# Designing a minibinder for a PqqD family protein

The target is a PqqD family protein from Bacteroidales.

Target sequence: MVLNPKAGVKLRKVGNQYMIVEANEENANMSDVYSLNHTAALLWQQVEKGGTTPDMLADYLCENFEIDKEVAINDIERQMAEWKSFGLLL

Starting binder sequence: PPLFFYTVRVPLPFNAKGGDPLEEFLKVLDDFLEEYEKKYGDIDTDEDLEKFLKAFREFLKSQ

The predicted pose of the binder on its target:
């Protein structure tokens, strides 16, 4: 249940925008970057703290934005699936 | 529902010369970003970031 971010990635602010930078794990590979809007970056920062679950992220959204818990859970599940598909979460 | 929060994957052609690949990439990024903002101004919107990343990709290809 705890979300585990891939080691070796870094959240980086670019102007007033954000991106996650993933260095290649081998000398010849391309680097991937992932542009995030502000809210996605806040969620990633929560995950980086360690010991973060999807339910805790949903609570975080409800505490900081006016949305229902059910909506927050659904949006979090979508984003976590996307980050897993990118390999950003283990 | 609108994309309240979202992430977009952008591949960039970068090869580390040795040492720490992440550190090397971030230095190249920082140097390019500094010069880019001098020429084109602040990166405030999603569109601004998209334009920046396109320019950065072309820069990396030319190296």
């Amino acid at each position: 249940m705890v979300l585990n971010p891939k080691a070796g990635v870094k959240l980086r602010k670019v102007g007033n925008q954000y991106m996650i930078v993933e260095a290649n794990e081998e000398n010849a590979n391309m680097s991937d970057v992932y542009s995030l809007n502000h809210t996605a970056a806040l969620l990633w920062q929560q995950v980086e703290k360690g010991g973060t679950t999807p339910d805790m992220l949903a609570d975080y959204l409800c505490e900081n934005f006016e949305i229902d818990k059910e909506v927050a859970i659904n949006d979090i599940e979508r984003q976590m699936a996307e980050w897993k598909s990118f390999g950003l979460l283990l | 529902p609108p994309l309240f929060f979202y992430t977009v994957r952008v591949p960039l052609p970068f090869n580390a010369k040795g040492g720490d690949p992440l550190e090397e990439f971030l230095k190249v990024l920082d140097d390019f970003l500094e010069e880019y903002e001098k020429k084109y101004g602040d990166i405030d919107t999603d569109e601004d970031l998209e334009k920046f990343l396109k320019a950065f990709r072309e820069f990396l290809k030319s190296q």

Every structure and binding outcome here comes from computation, with nothing measured experimentally.

## 1. Pro11Thr and Leu22Met

In the starting template, binder Pro11 grazes target Met30, Ser31 and Asp32, while helical Leu22 meets target Val21 and Ala23. What do Pro11Thr and Leu22Met do?

Predicted binding is stronger, and this variant becomes the template. Thr11 hydrogen-bonds to target Asp32, which loses its salt bridge to binder Arg9, and Met22 additionally reaches target Lys10. Threonine probably suits the binder's strand better than proline, though either change could be responsible.

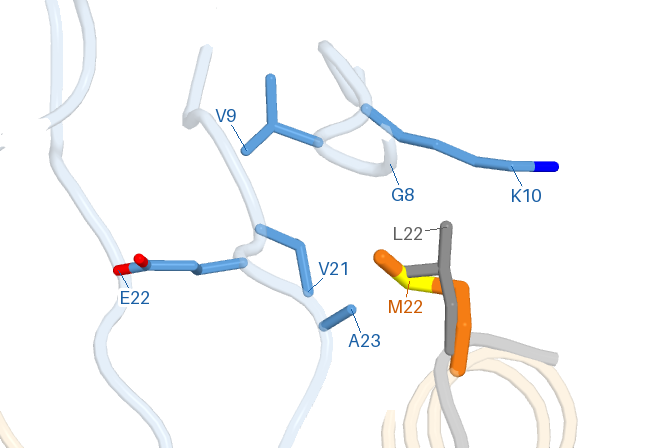
Leu22Met near target Lys10, Val21 and Ala23, with the old side chain gray, the new one orange and target residues blue. Throughout, dashed lines are the polar contacts of just the one model drawn; the text follows the consensus of the predictions, so the two can differ.

## 2. Phe4Leu, Val8Glu and Thr11Val

Loop residue Phe4 touches target Thr39, Phe65 and Ile67, Val8 pairs backbones with target Ser35, and Thr11 bonds to target Asp32. How do Phe4Leu, Val8Glu and Thr11Val fare?

Computed binding is about the same, so the template stays. Leu4 loses target Ile67, Glu8 keeps the pairing, and target Asp32 exchanges its hydrogen bond for a salt bridge with binder Arg9. These shifts may offset one another.

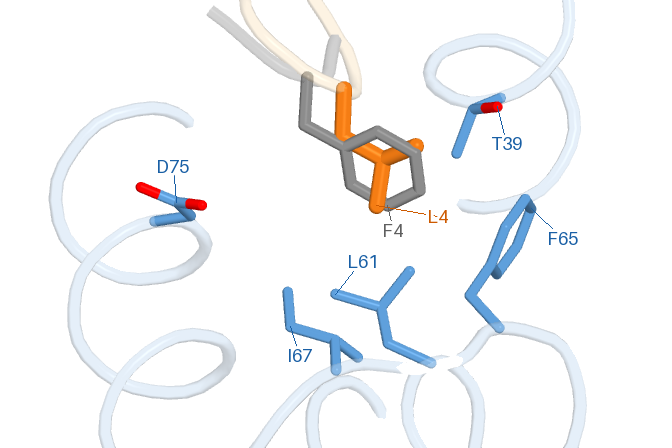
Phe4Leu beside target Thr39, Phe65 and Ile67.

## 3. Tyr6Asn, Leu12Ala and Phe14Thr

Binder Tyr6 rests against target Asn37, Leu12 contacts target Val33, and Phe14 pairs backbones with target Asn29. What follows from Tyr6Asn, Leu12Ala and Phe14Thr?

Computed binding goes down sharply. Backbone pairing survives and Thr14 adds hydrogen bonds to target Ser31, but Asn6 stops packing against target Asn37, and binder positions 10 and 12 lose their packing with target Val33. Hydrogen bonds apparently cannot replace the lost side-chain contact.

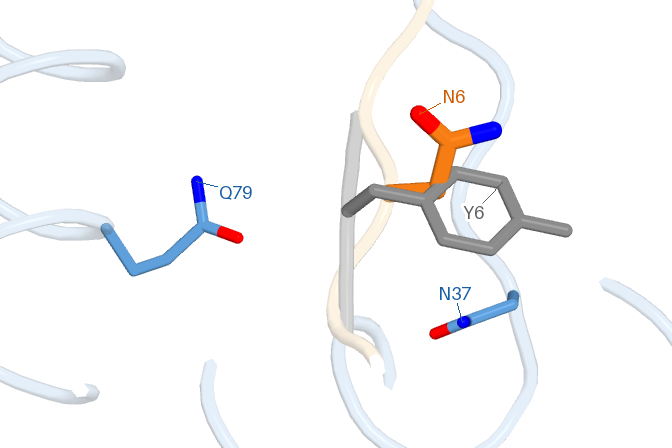
Tyr6Asn near target Asn37 and Gln79.

## 4. Val8Leu, Arg9Ala and Leu26Lys

On the binder strand, Val8 pairs with target Ser35 and Arg9 lies against target Asp32, Tyr34 and Phe86. Helical Leu26 meets target Arg12 and Val21. What happens with Val8Leu, Arg9Ala and Leu26Lys?

Predicted binding is much weaker. Leu8 preserves the pairing, but Ala9 cannot reach target Asp32 and Lys26 finds no lasting partner. Removing a positive charge near an acid could be costly, as could adding one near target Arg12.

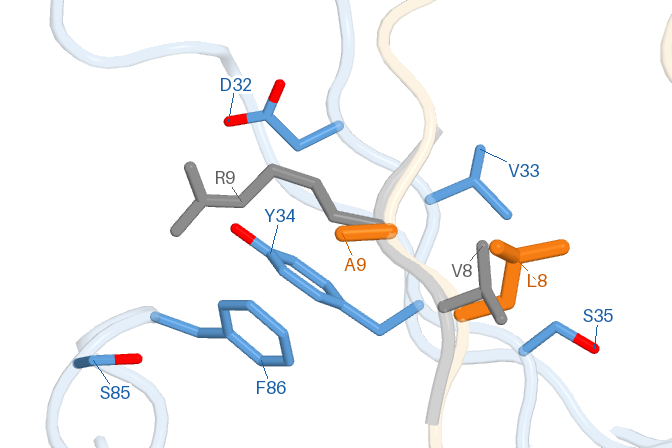
Arg9Ala and Val8Leu with target Asp32, Tyr34, Ser35 and Phe86.

## 5. Arg9Glu and Leu12Phe

Binder Arg9 adjoins target Asp32, and Leu12 touches target Val33. How does the strand respond to Arg9Glu and Leu12Phe?

The variant underperforms badly in silico. Glu9 places a negative charge beside target Asp32, suggesting repulsion. Phe12 still touches target Val33, but its bulk may disturb the fit, since binder Val10 and Leu29 lose packing against target Val33 and Met19, respectively.

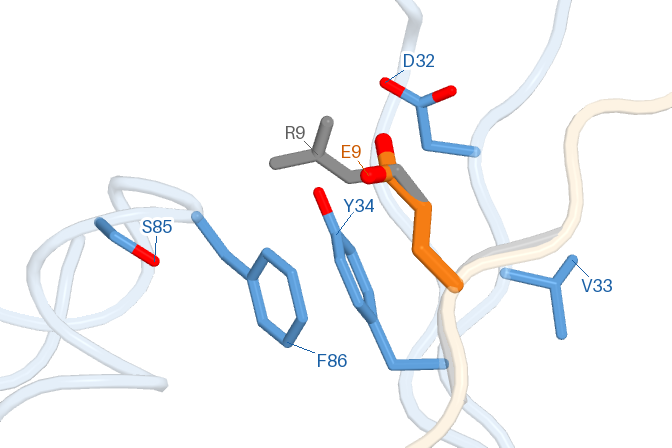
Arg9Glu beside target Asp32, Tyr34 and Phe86.

## 6. Met22His, Phe52Met and Leu53Pro

Binder Met22 spans target Lys10, Val21 and Ala23. In the second helix, Phe52 meets target Val14 and Leu53 meets target Met19. What is the effect of Met22His, Phe52Met and Leu53Pro?

The predicted effect is negative. His22 keeps only target Val21, Met52 shifts to target Met19, and Pro53 has no stable contact. Reduced nonpolar coverage is a plausible cause, and proline may also distort the helix.

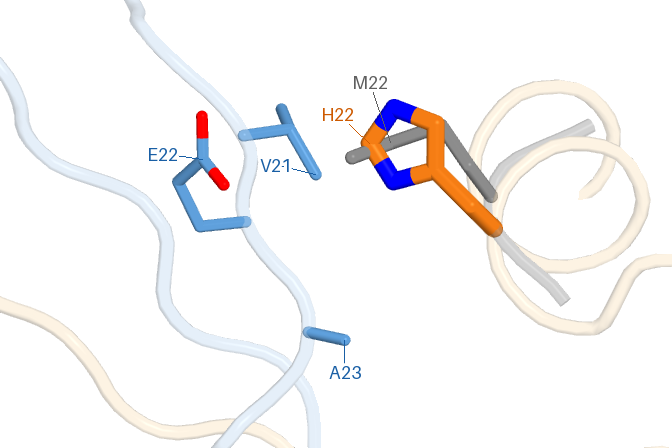
Met22His near target Val21, Glu22 and Ala23, with the old binder laid onto the new pose.

## 7. Tyr6Glu, Val8Lys and Asn15Lys

Binder Tyr6, Val8 and Asn15 hydrogen-bond with target Asn37, Ser35 and Asn29, respectively. What comes of Tyr6Glu, Val8Lys and Asn15Lys?

Computed binding goes up, making this the new template. Lys8 adds a bond to target Ser35, while Glu6 and Lys15 give up the old bonds. The binder's opening loop rearranges: Leu3 now bonds to target Asn37, and Phe4 reaches target Leu43 and Asp75. This new seating may explain the gain, although no single change is isolated.

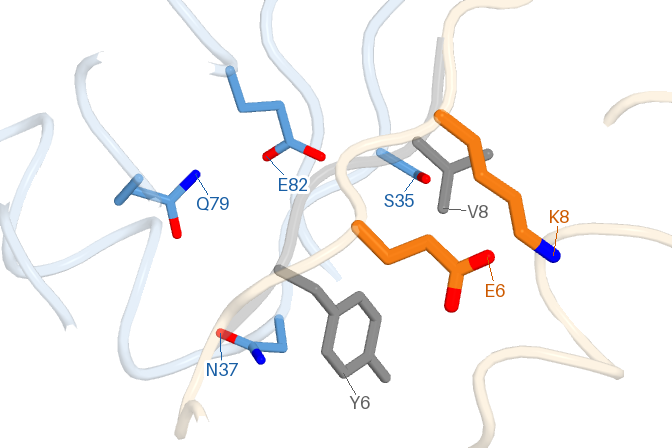
Tyr6Glu and Val8Lys with target Ser35, Asn37, Gln79 and Glu82.

## 8. Arg9Met and Leu26Trp

Binder Arg9 contacts target Asp32, Tyr34 and Phe86, and Leu26 contacts target Arg12 and Val21. How do Arg9Met and Leu26Trp compare?

They are expected to reduce affinity greatly. Met9 keeps the aromatic neighbors but loses target Asp32, Trp26 retains leucine's partners, and the opening loop shifts. A long, uncharged chain may be insufficient at position 9, though tryptophan's bulk could also contribute.

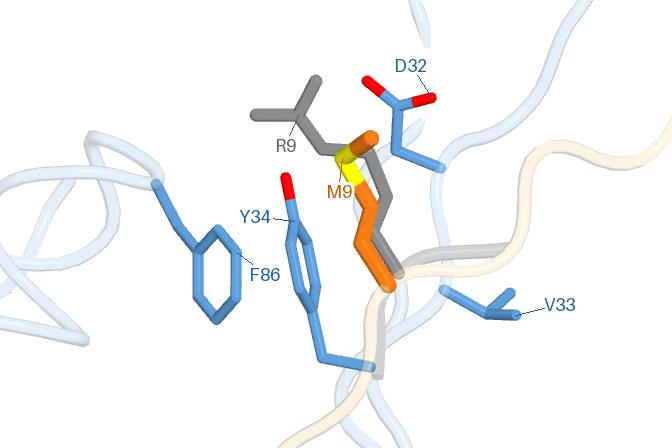
Arg9Met near target Asp32, Tyr34 and Phe86.

## 9. Pro1Val, Phe4Met and Leu12Lys

Binder Pro1 skims target Asp75, Phe4 sits among target helix residues including Thr39, Leu43 and Leu61, and Leu12 engages target Ser31 and Val33. What do Pro1Val, Phe4Met and Leu12Lys bring?

Predicted binding is far weaker. Val1 remains peripheral, Met4 leaves the helical pocket, and Lys12 loses both backbone pairing and packing. The binder's strand seems to loosen at both ends.

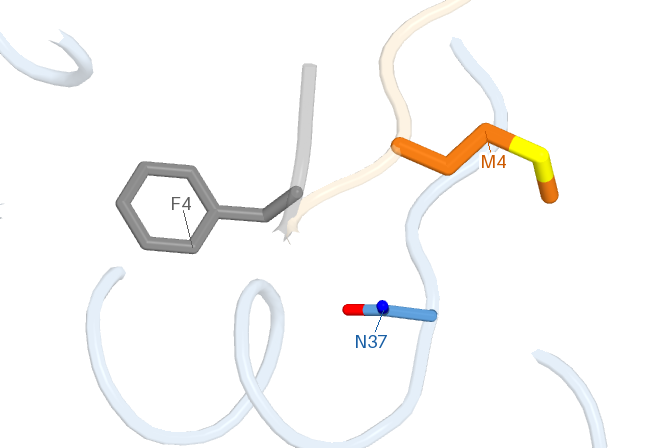
Phe4Met near target Asn37, with the old binder superimposed on the new pose.

## 10. Lys8His and Phe25Tyr

Binder Lys8 bonds to target Ser35, while Phe25, in the first helix, nestles against target Val21, Ser31 and Val33. Where do Lys8His and Phe25Tyr lead?

Computed binding goes down. His8 keeps backbone pairing but drops the extra bond, and neither Tyr25 nor binder Val10 packs against target Val33. The added hydroxyl may fit poorly on this largely nonpolar patch.

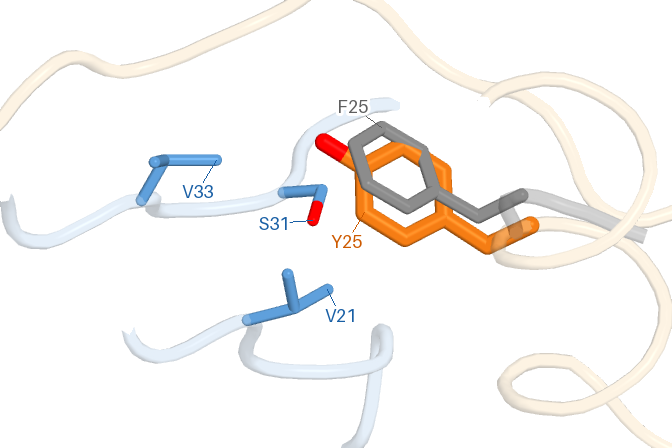
Phe25Tyr with target Val21, Ser31 and Val33.

## 11. Met22Lys, Phe25Leu and Thr45His

Binder Met22 covers target Val9, Lys10, Val21 and Ala23, Phe25 spans target Val21, Ser31 and Val33, and loop residue Thr45 brushes target Gln17. What results from Met22Lys, Phe25Leu and Thr45His?

This variant underperforms the template in silico. Lys22 gains a salt bridge to target Glu22 but keeps only Val21 of its former target partners, as does Leu25. His45 stays marginal. The charge pair probably fails to repay the lost packing.

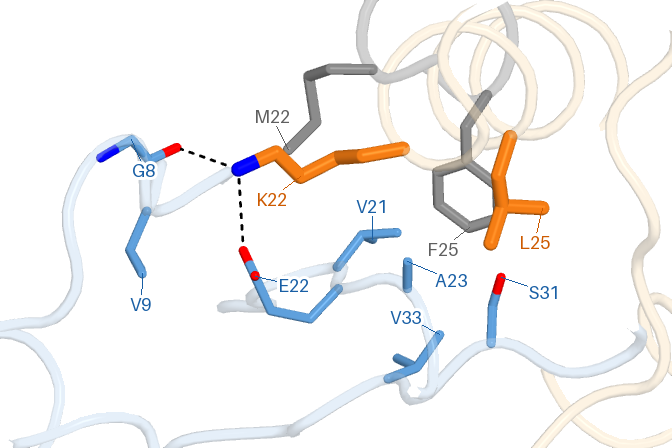
Met22Lys and Phe25Leu near target Val21, Glu22, Ser31 and Val33.

## 12. Glu6Ile, Phe14Tyr and Leu53Glu

Binder Glu6 lightly touches target Glu82, Phe14 pairs backbones with target Asn29 and Met30, and Leu53 now meets target Val33. How do Glu6Ile, Phe14Tyr and Leu53Glu perform?

Together they are expected to reduce affinity. Ile6 restores bonds to target Asn37, but the opening loop shifts, Tyr14 loses its pairing with target Asn29, and Glu53 leaves target Val33. A charge facing nonpolar surface is one likely penalty.

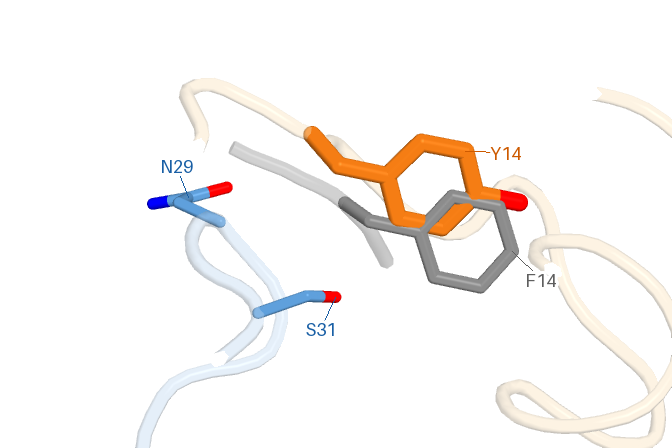
Phe14Tyr beside target Asn29 and Ser31.

## 13. Leu12Tyr and Phe25Val

Binder Leu12 and Phe25 both lean on target Val33. What if Leu12Tyr enlarges one while Phe25Val shrinks the other?

The predicted effect is strongly negative. Tyr12 keeps leucine's contacts, but Val25 loses target Ser31 and Val33. Each replacement of binder Phe25 has lost the latter contact, suggesting that phenylalanine fits especially well, although each came with other changes.

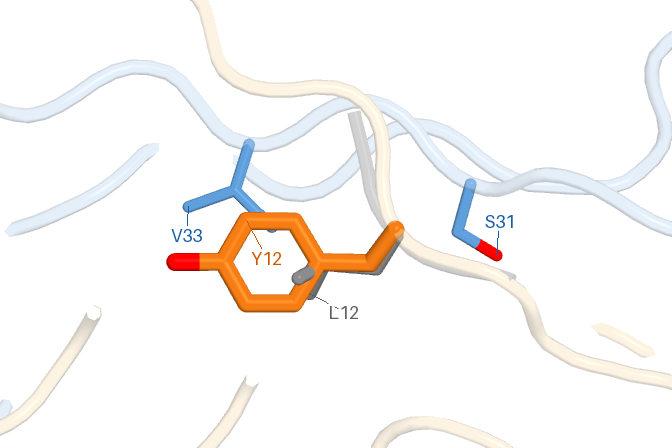
Leu12Tyr next to target Ser31 and Val33.

## 14. Phe4Leu, Val10Thr and Glu35Ala

Binder Phe4 occupies the target's helical pocket, Val10 pairs with and touches target Val33, and helical Glu35 has no lasting contact. What do Phe4Leu, Val10Thr and Glu35Ala yield?

The variant outperforms the template in silico and replaces it. Leu4 keeps the pocket contacts except target Leu61, Thr10 preserves valine's contacts, and Ala35 stays off the interface. Binder Thr7 gains packing against target Trp83, and Met22 against target Glu22. A subtly better fit is possible, but the contacts do not identify which change helps.

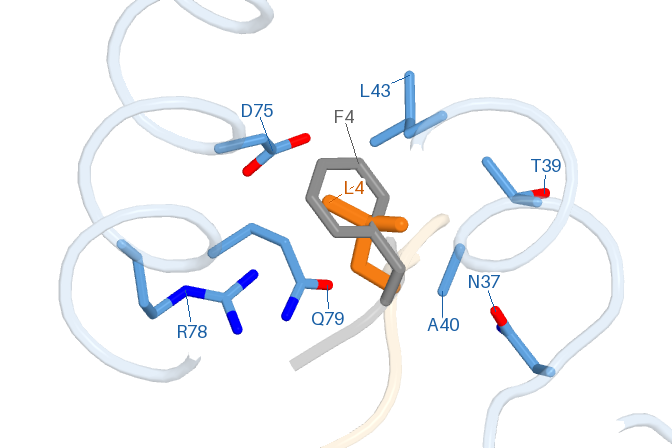
Phe4Leu among target Thr39, Ala40, Leu43, Asp75 and Gln79.

## 15. Arg9Lys, Thr45Ser and Ser62Ala

Binder Arg9 meets target Asp32, Tyr34 and Phe86, Thr45 grazes target Gln17, and Ser62 lacks a steady partner. Do Arg9Lys, Thr45Ser and Ser62Ala matter?

Predicted binding is essentially unchanged, and the template is kept. Lys9 retains those partners and forms a salt bridge with target Asp32, while Ser45 and Ala62 remain peripheral. Set against alanine, glutamate and methionine, this suggests that positive charge matters at position 9.

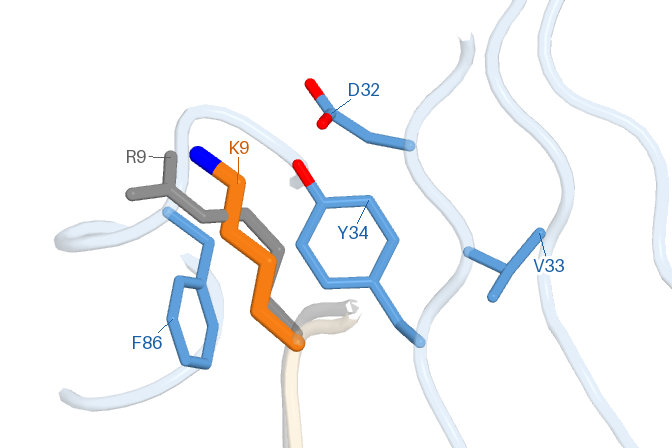
Arg9Lys with target Asp32, Tyr34 and Phe86.

## 16. Tyr40Asn and Leu53Ile

In the binder's helices, Tyr40 makes no persistent contact and Leu53 touches target Val33. What happens after Tyr40Asn and Leu53Ile?

Computed binding holds about level, so neither change is adopted. Asn40 stays off the interface and Ile53 contacts target Met19 instead. Unlike proline or glutamate, isoleucine appears to preserve useful nonpolar packing here.

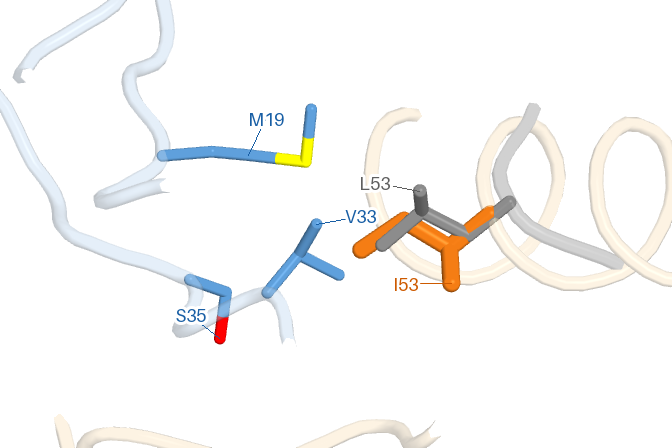
Leu53Ile near target Met19, Val33 and Ser35.

## What this target wants from a binder

Variant 14 is the best overall, with much stronger predicted binding than the start and a confidently modelled interface. It carries Phe4Leu, Tyr6Glu, Val8Lys, Val10Thr, Pro11Thr, Asn15Lys, Leu22Met and Glu35Ala.

Final binder sequence: PPLLFETKRTTLPFKAKGGDPMEEFLKVLDDFLEAYEKKYGDIDTDEDLEKFLKAFREFLKSQ

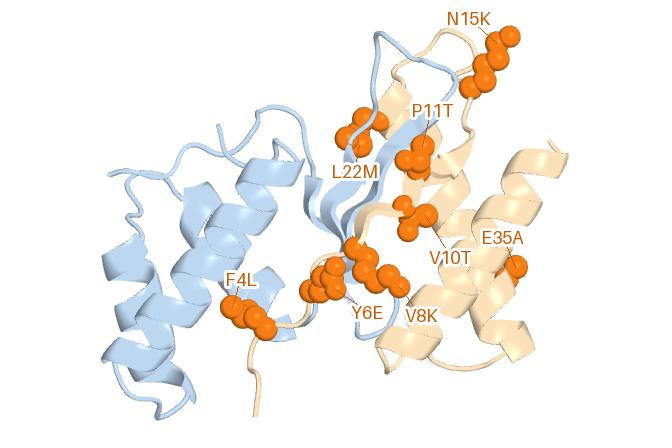
The final complex, with the target pale blue, the binder pale orange and side chains that differ from the start as orange spheres.

The predictions favor a binder strand whose positions 8, 10 and 12 pair with target Ser35, Val33 and Ser31. Ahead of it, leucine or phenylalanine at position 4 fills the pocket around target Leu43, and Thr7 hydrogen-bonds to target Gln79, Glu82 and Trp83. Position 9 suits arginine or lysine, whose long chains lie against target Tyr34 and Phe86 while bringing positive charge near target Asp32.

They also favor nonpolar cover over the target's strands: binder Leu12 and Phe25 on target Val33, Met22 and Leu26 around target Val21, and leucine or isoleucine at binder position 53.

Because changes came in groups, individual preferences remain inferences. The predictions argue against removing the binder's positive charge at position 9, replacing Leu12, Phe25 or Leu26, putting histidine or lysine at 22, or putting proline or glutamate at 53. New polar bonds bought at the expense of nonpolar packing appear to be a poor trade.